Shaping a nanobody against an archaeal UBC core domain

We start with a nanobody of 114 residues, placed against a UBC core domain-containing protein from Archaea. Every structure here is computed, and every verdict on binding comes from assessing those modelled interfaces, with nothing measured.

The target sequence: MPLPKEILKQRLEHELAICRRKLRHEIICSDETFSNFPVQITVNMKGVPAPVMRNGILTHRYNHKFLIEITEDYPYQKPIIRWQTDIFHPNIMIPEDGGYVCTKLLDDWDFSSNLLSFFKGIESLLCNPNPSNPYGTDSCTRAAEYFYKHPEYKPPMIVEKKPTIGIVKPAGKDEGKEVKKEEKTPEETTEKKESNPSEN

The starting nanobody: QVQLVESGGGLVQAEGSLRLSCLVSGDLISKGVMGWYRQAPGKQREFVARINIYDKTKYADSVRGRFTISKDNSKKTLYLQMGSLQPEDTAVYYCRLLMANEYWGQGTQVTVSS

Predicted starting complex, target first:
């Protein structure tokens, strides 16, 4: 039983506003009036490391594009994701295979679920490939074999390093910003899993 | 509702040819990765061939060069052209559509006699 259209519109406007305020991602909605479903949302996600395979070498990209489709049955139907950029991940198909993302990330979806938690779940999935149950595509099975054999994998930590004004040559531009210079502070060197969920 | 219906199986002599078809409901054939799998008696289901949204194909080594996967989006049909058939190709052949979820047909029997 779908929500009344005005209620659905108000909910989507509210949730997108929260996402735009709290996330650094660019979020482009095909119909901000929410009058014509399905609505497509283009997300340009920034600053989240995810693995890519280039010439046999695992590297990372930090900017990603994906599409989200929302039907008039939202939130009773969770959004559908179609990945649009290069990826080497057991749980995310490459665009040529449809770009689908493992729905186990969304298994706890219910009426109280929202787009902010959905986007944060995608960020977490990007950083935490799960090789135990990949999609049955070439790229996903190869990625699962890789991460199964490399249990030590950790995504690069993005440490904000204030450059001391070294004149560094411009980085390559194929992945946008490059940066990167790993500079540890004591707590990052001893990072522990006492993570608290205050990052919401 | 997703439905996949295989047809075209049957009995064929060794070195013969057969074409399998899989009718796909709706416009779903253009929305995911389509594939053929097979299961011989007493064995686990194994990959045969797949074709992605942009018609890039992959084959199991045991069938490469003998089988051809293709699709016709206007007819909503996935095909497997099987040539140079051998008794070892005897199995039930299944059509699969992979999107966010995985969908399977009922299977069609292929029997290759020596």
């Amino acid at each position: 039983m779908p929500l009344p259209k005005e209620i659905l519109k108000q909910r989507l406007e509210h949730e997108l506003a929260i996402c735009r305020r709290k996330l650094r991602h660019e979020i482009i909605c095909s119909d901000e009036t929410f009058s014509n479903f399905p609505v497509q949302i283009t997300v340009n996600m920034k600053g989240v490391p995810a693995p890519v395979m280039r010439n046999g070498i695992l590297t990372h990209r930090y900017n990603h594009k994906f599409l989200i489709e929302i039907t008039e049955d939202y939130p009773y139907q969770k959004p559908i994701i179609r990945w649009q950029t290069d990826i080497f991940h057991p749980n995310i198909m490459i665009p040529e295979d449809g770009g689908y993302v493992c729905t186990k990330l969304l298994d706890d979806w219910d009426f109280s679920s929202n787009l902010l938690s959905f986007f944060k779940g995608i960020e977490s999935l990007l950083c935490n490939p799960n090789p135990s149950n990949p999609y049955g595509t070439d790229s996903c099975t190869r990625a699962a074999e890789y991460f199964y054999k490399h249990p030590e994998y950790k995504p690069p930590m993005i440490v904000e390093k204030k450059p001391t004004i070294g004149i560094v040559k411009p980085a390559g531009k194929d992945e946008g910003k490059e940066v990167k210079k790993e500079e540890k502070t004591p707590e990052e060197t001893t990072e522990k899993k006492e993570s608290n969920p205050s990052e919401n | 509702q997703v439905q996949l219906v295989e047809s075209g199986g049957g009995l064929v002599q060794a070195e013969g040819s057969l074409r399998l078809s899989c009718l796909v409901s709706g416009d779903l054939i253009s929305k995911g990765v389509m594939g053929w799998y097979r299961q011989a008696p007493g064995k686990q289901r194994e990959f045969v061939a797949r074709i992605n949204i942009y018609d890039k194909t992959k084959y199991a080594d045991s069938v490469r060069g003998r089988f051809t996967i293709s699709k016709d989006n206007s007819k909503k049909t996935l095909y497997l052209q099987m040539g140079s058939l051998q008794p070892e190709d005897t199995a039930v052949y299944y059509c699969r559509l992979l999107m966010a979820n995985e969908y399977w047909g009922q299977g069609t029997q292929v029997t290759v006699s020596s």

Numbering runs sequentially along each chain, without an antibody scheme. All three binding loops meet the target. In CDR1, the binder's K31 and V33 reach target Y100 and D97. In CDR2, binder residues 52 to 54 gather around target E96 and D97, while R50 and K58 form salt bridges with target D138. CDR3 lies across target M93, Y100, Y135 and G136. Each step mutates the best design so far, which I call the parent sequence, and is compared with it.

Step 1. We begin with M99F in CDR3, where the binder's methionine rests against target Y100. My prediction is that this weakens binding greatly. The variant finds no reliable placement on the target, so I have no new contacts to show you. Perhaps a rigid ring cannot settle where the flexible methionine does.

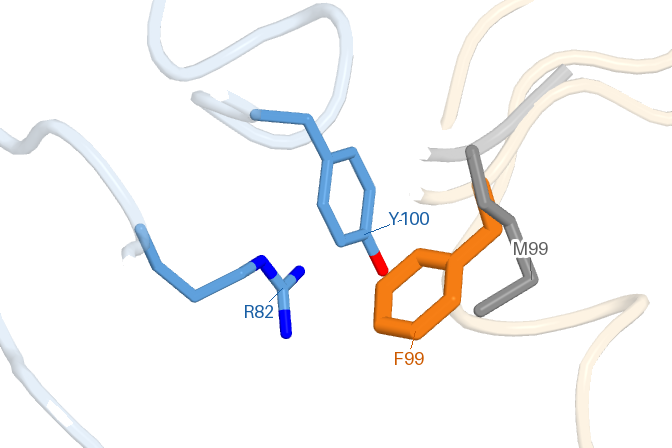
M99F laid onto the parent's pose near target R82 and Y100, with the old side chain gray, the new one orange and target residues blue. Only one of the repeated predictions is pictured each time, with dashes for its possible hydrogen bonds; a bond that most other predictions lack is treated as absent in the text.

Step 2. The binder is altered by N52L. This asparagine touches target E96 and D97, hydrogen bonding to the backbone of the first and also to the second. The predicted grip is loosened severely, and the pose becomes uncertain. Leucine is similar in size, but its side chain cannot hydrogen bond, which probably matters beside two acidic residues.

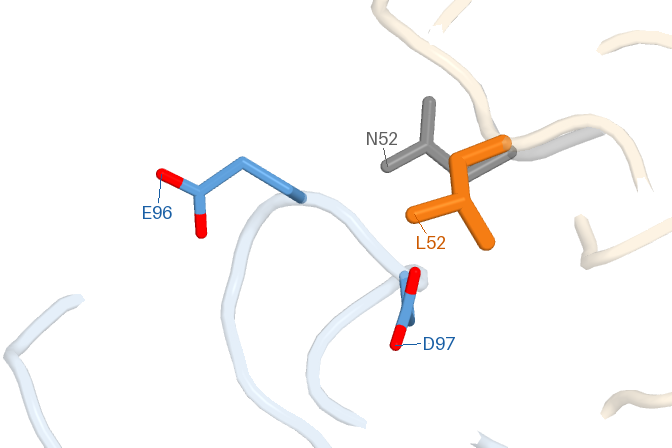
N52L laid onto the parent's pose, with target E96 and D97.

Step 3. Next come K31E and L98W together. The binder's K31 makes a backbone hydrogen bond to target Y100, and its L98 lies against target M93, Y135 and G136. With these mutations, the binder is predicted to grip far worse, and no dependable pose emerges. The reversed charge or the bulky tryptophan could be responsible.

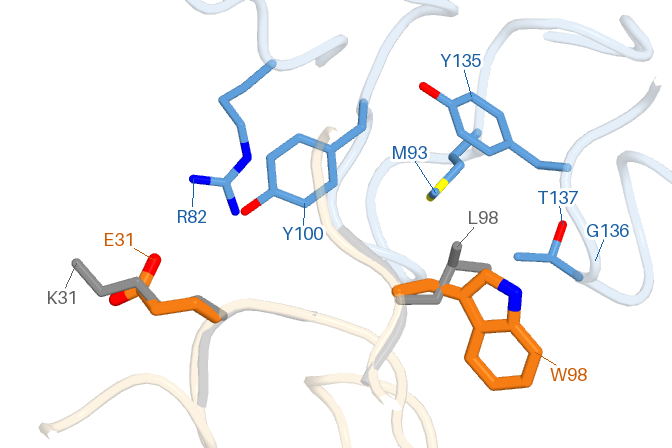
L98W and K31E laid onto the parent's pose, with target R82, M93, Y100, Y135, G136 and T137.

Step 4. Now take G32E, at a CDR1 glycine that only grazes target D97 and Y100. For predicted binding, this mutation is highly detrimental. The model cannot place the binder with confidence. Glutamate may bring unwelcome charge near target D97, or there may simply be no room for it.

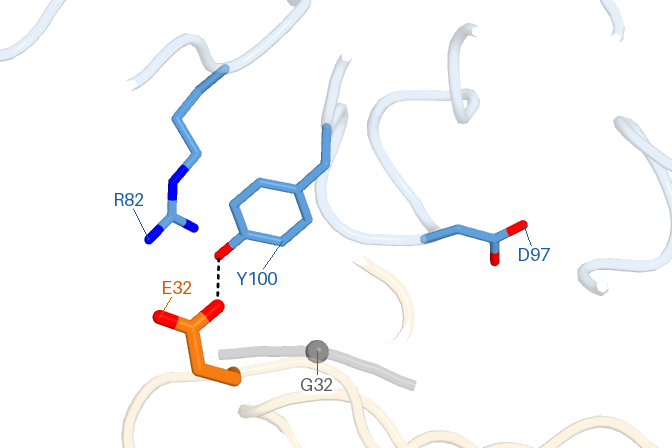
G32E, with target R82, D97 and Y100.

Step 5. G32W replaces that same lightly touching glycine with a large, uncharged ring. I expect this to weaken binding sharply, and the pose is again unresolved. Since charged and uncharged replacements both fare badly, I infer that the loop needs glycine's small size or its backbone freedom.

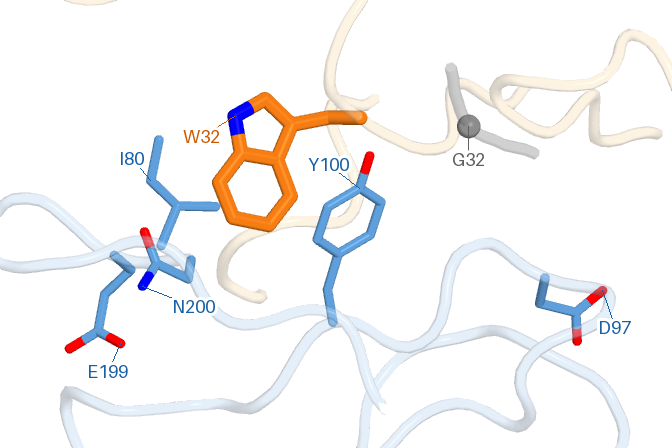
G32W, with target I80, D97, Y100, E199 and N200.

Step 6. The binder is altered by Y54W and L98F. Its Y54 leans on target E96, and its L98 on target M93, Y135 and G136. The modelled grip becomes much looser, with no trustworthy pose. Both side chains grow, so crowding is plausible, though I cannot say at which site.

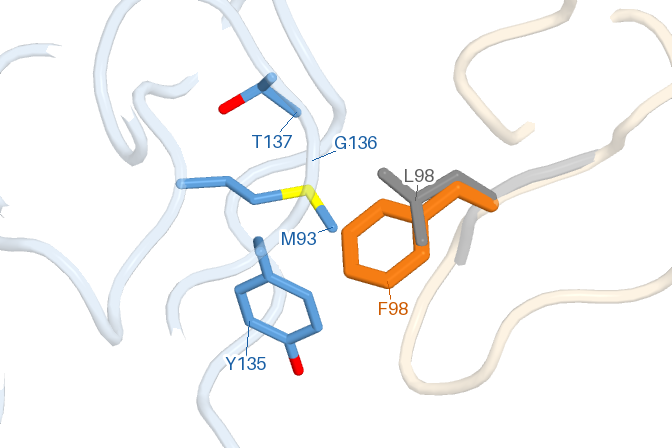
L98F laid onto the parent's pose, with target M93, Y135, G136 and T137.

Step 7. Here we pair V33P with N101S. The binder's V33 touches target D97, while its N101 has no lasting contact. With this pair, the computed grip is far worse and the placement unclear. Proline might distort CDR1, but its effect is not separated from the serine's.

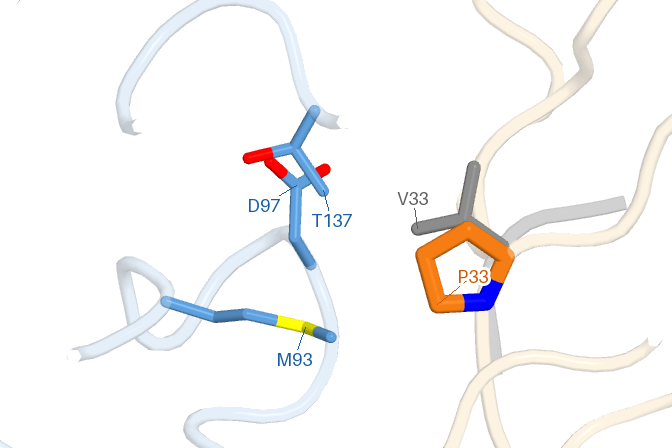
V33P, with target M93, D97 and T137.

Step 8. Consider I53V with A100P. The binder's I53 touches target D97 and shares a backbone-to-backbone hydrogen bond with target E96. Its A100 sits against target Y100 and bonds through its backbone to target Y135. The combination is predicted to be very detrimental, leaving no convincing pose. Either mutation could disturb a backbone that helps hold the target.

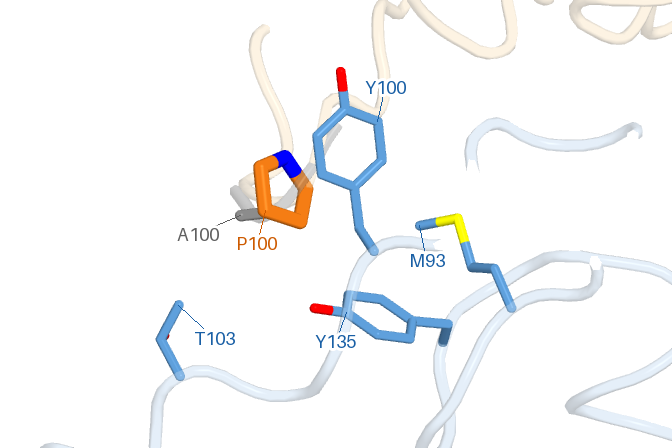
A100P laid onto the parent's pose, with target M93, Y100, T103 and Y135.

Step 9. We try N52S with N101A, changing the binder asparagine that bonds to target E96 and D97 and the one without a steady partner. My forecast is much weaker binding, and the complex is again poorly defined. Serine may be too short to do the work of N52, although the alanine could contribute. The starting design remains the parent sequence.

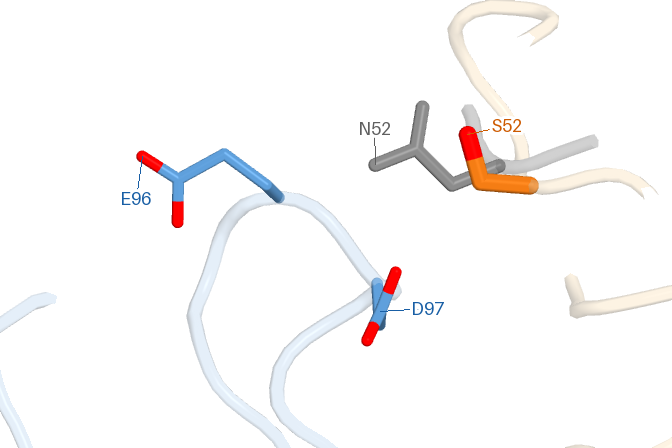
N52S, with target E96 and D97.

Step 10. The binder is altered by Y54K alone, replacing the ring that leans on target E96. Its predicted grip is tightened greatly, and this becomes the parent sequence. The lysine still lies against E96, while binder N52 loses its hydrogen bond to that residue's backbone. No salt bridge appears at the lysine, so I suspect a general attraction between its positive charge and this acidic patch.

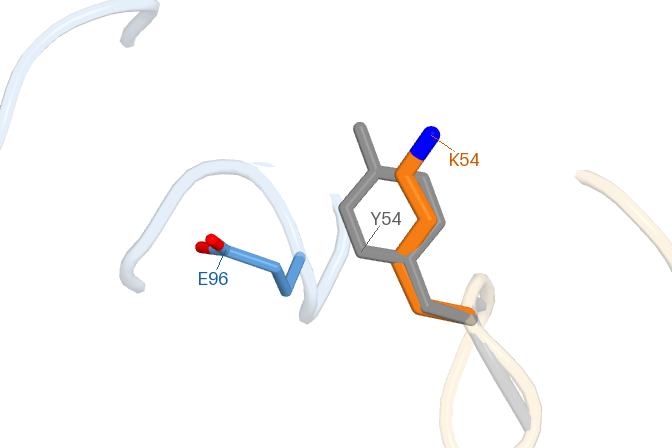
Y54K beside target E96, with the old binder laid onto the new pose.

Step 11. Now we combine I53L and L98I. The binder's I53 holds the backbone of target E96 and touches D97, and its L98 meets target M93, Y135 and G136. With these swaps, the binder is modelled to grip better, and both are carried forward. L53 keeps the same contacts, while I98 lies against target G136 and T137. Binder V33 also reaches T137, and binder R50 gains a hydrogen bond to the G136 backbone. The fit around that loop may be closer, but neither mutation can take the credit alone.

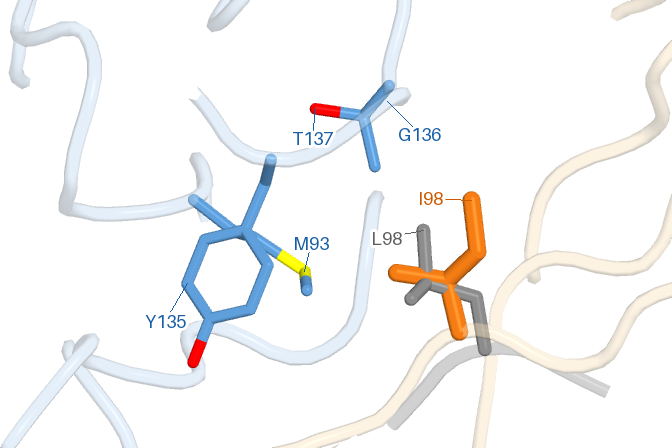
L98I, with target M93, Y135, G136 and T137.

Step 12. K31L changes the binder lysine whose backbone bonds to target Y100. For expected binding, it is detrimental, so the lysine stays. The backbone bond survives, and binder K58 and E102 even gain contact with target D138 and Y135, respectively. These contacts do not explain the decline, though losing positive charge near an acidic surface might.

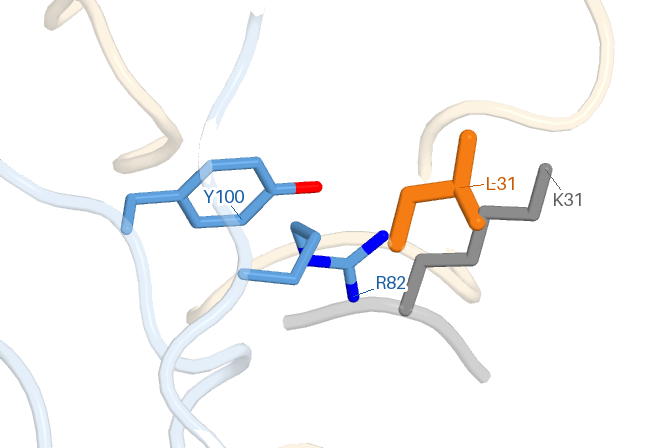
K31L, with target R82 and Y100.

Step 13. We turn to R50L. In this parent sequence, the binder's arginine bonds to the backbone of target G136 and rests on T137 and D138. My prediction is that the mutation strengthens binding, and it is carried forward. Leucine gives up the hydrogen bond but keeps the other two contacts, and binder K58 now presses against D138. A compact hydrophobic group may cover this spot at less cost than a charged one that must shed water.

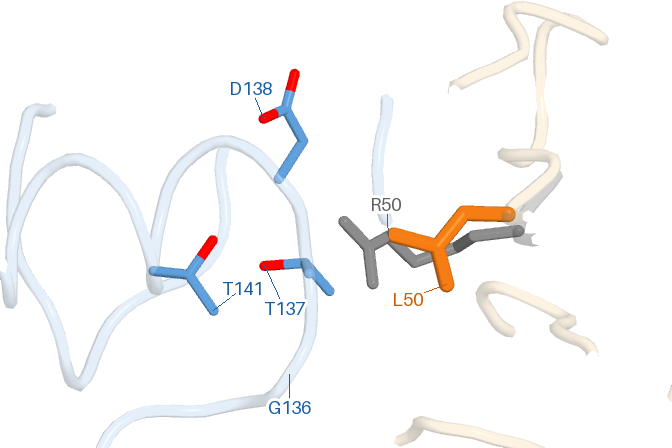
R50L, with target G136, T137, D138 and T141.

Step 14. The binder is altered by L50D, replacing the leucine that covers target T137 and D138. Its computed grip is loosened, and we keep leucine. The aspartate makes no stable contact with the target. It probably offers too little nonpolar surface, and target D138 may repel it.

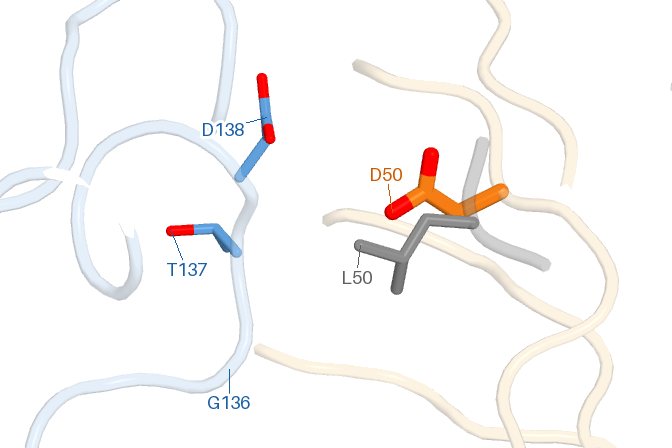
L50D, with target G136, T137 and D138.

Step 15. We revisit N52L in the current parent sequence, where the binder's asparagine touches and hydrogen bonds to target D97. With leucine, the predicted grip is far worse. It still touches D97, but that hydrogen bond is gone, as is the backbone bond between binder L53 and target E96. Binder I98 gains contact with target M93, apparently too little to compensate. I infer that N52 both holds D97 and positions the neighbouring backbone.

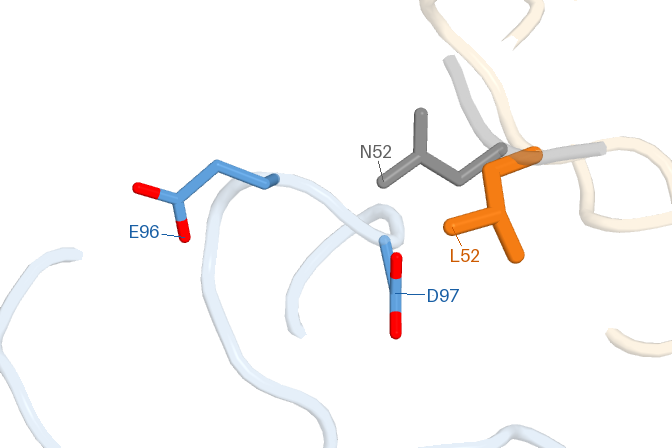
N52L, with target E96 and D97.

Step 16. A100L enlarges the binder alanine that touches target Y100 and bonds through its backbone to target Y135. For modelled binding, it is about neutral, and the parent sequence stands. Leucine preserves both interactions, suggesting that there is room here but little to gain from filling it.

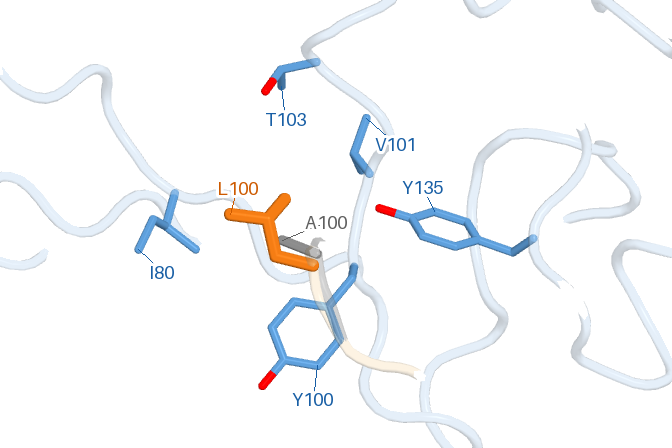
A100L, with target I80, Y100, V101, T103 and Y135.

Step 17. We pair L50R with A100P. The binder's L50 covers target T137 and D138, and its A100 engages target Y100 and Y135. I expect this pair to weaken binding greatly, so it is dropped. Yet arginine keeps leucine's contacts, bonds to the target G136 backbone and forms a salt bridge with D138, while proline retains alanine's interactions. The contacts therefore do not explain the loss. Step 13 shows a more modest disadvantage for arginine alone, so I suspect proline adds a cost, perhaps by constraining CDR3.

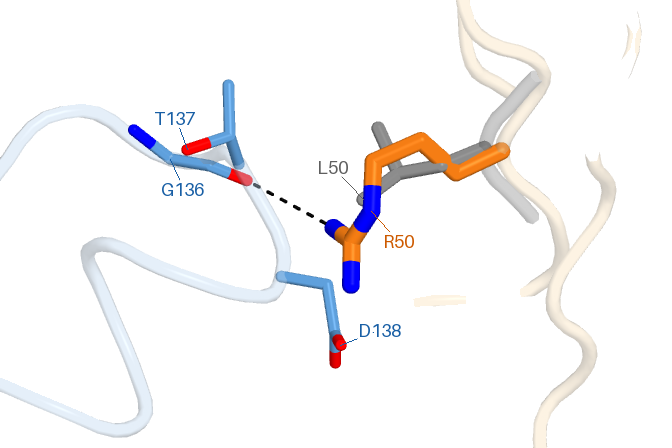
L50R, with target G136, T137 and D138.

The best design overall comes from step 13 and carries R50L, I53L, Y54K and L98I. Its interface is confidently modelled, and it is predicted to bind far better than the start.

Its sequence: QVQLVESGGGLVQAEGSLRLSCLVSGDLISKGVMGWYRQAPGKQREFVALINLKDKTKYADSVRGRFTISKDNSKKTLYLQMGSLQPEDTAVYYCRLIMANEYWGQGTQVTVSS

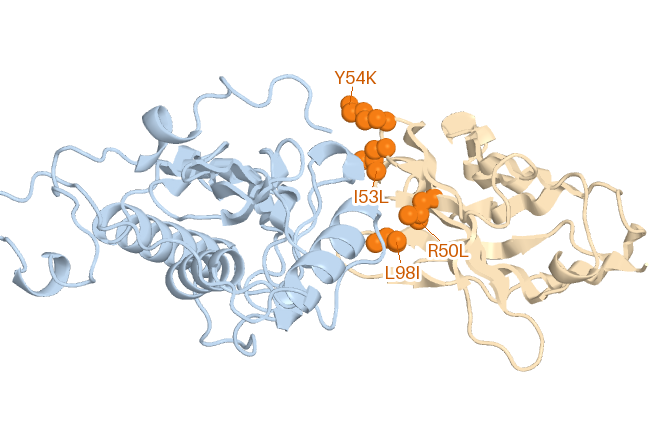
The final complex, with the target pale blue, the binder pale orange and side chains that differ from the start as orange spheres.

So what does this target want? At its acidic E96 and D97, the predictions favor a binder with asparagine at 52 for hydrogen bonding, a backbone at 53 that can pair with E96, and lysine at 54. Along target G136 to D138, they favor aliphatic side chains, V33, L50 and I98, with binder K58 supplying the salt bridge to D138 despite nearby target R142. The support for I98 is shared with L53, since they arrived together.

Around target Y100 and Y135, they favor keeping the binder's K31 and flexible M99, with alanine or leucine at 100 and backbone hydrogen bonds from 31 and 100. Binder E102 also touches Y135 and bonds to the G136 backbone. The predictions argue against large side chains at binder position 32, a phenylalanine at 99, an acid at 50 and leucine at 31 or 52. Aromatics at 98 and prolines at 33 or 100 also look unfavorable, though each appears only alongside another mutation.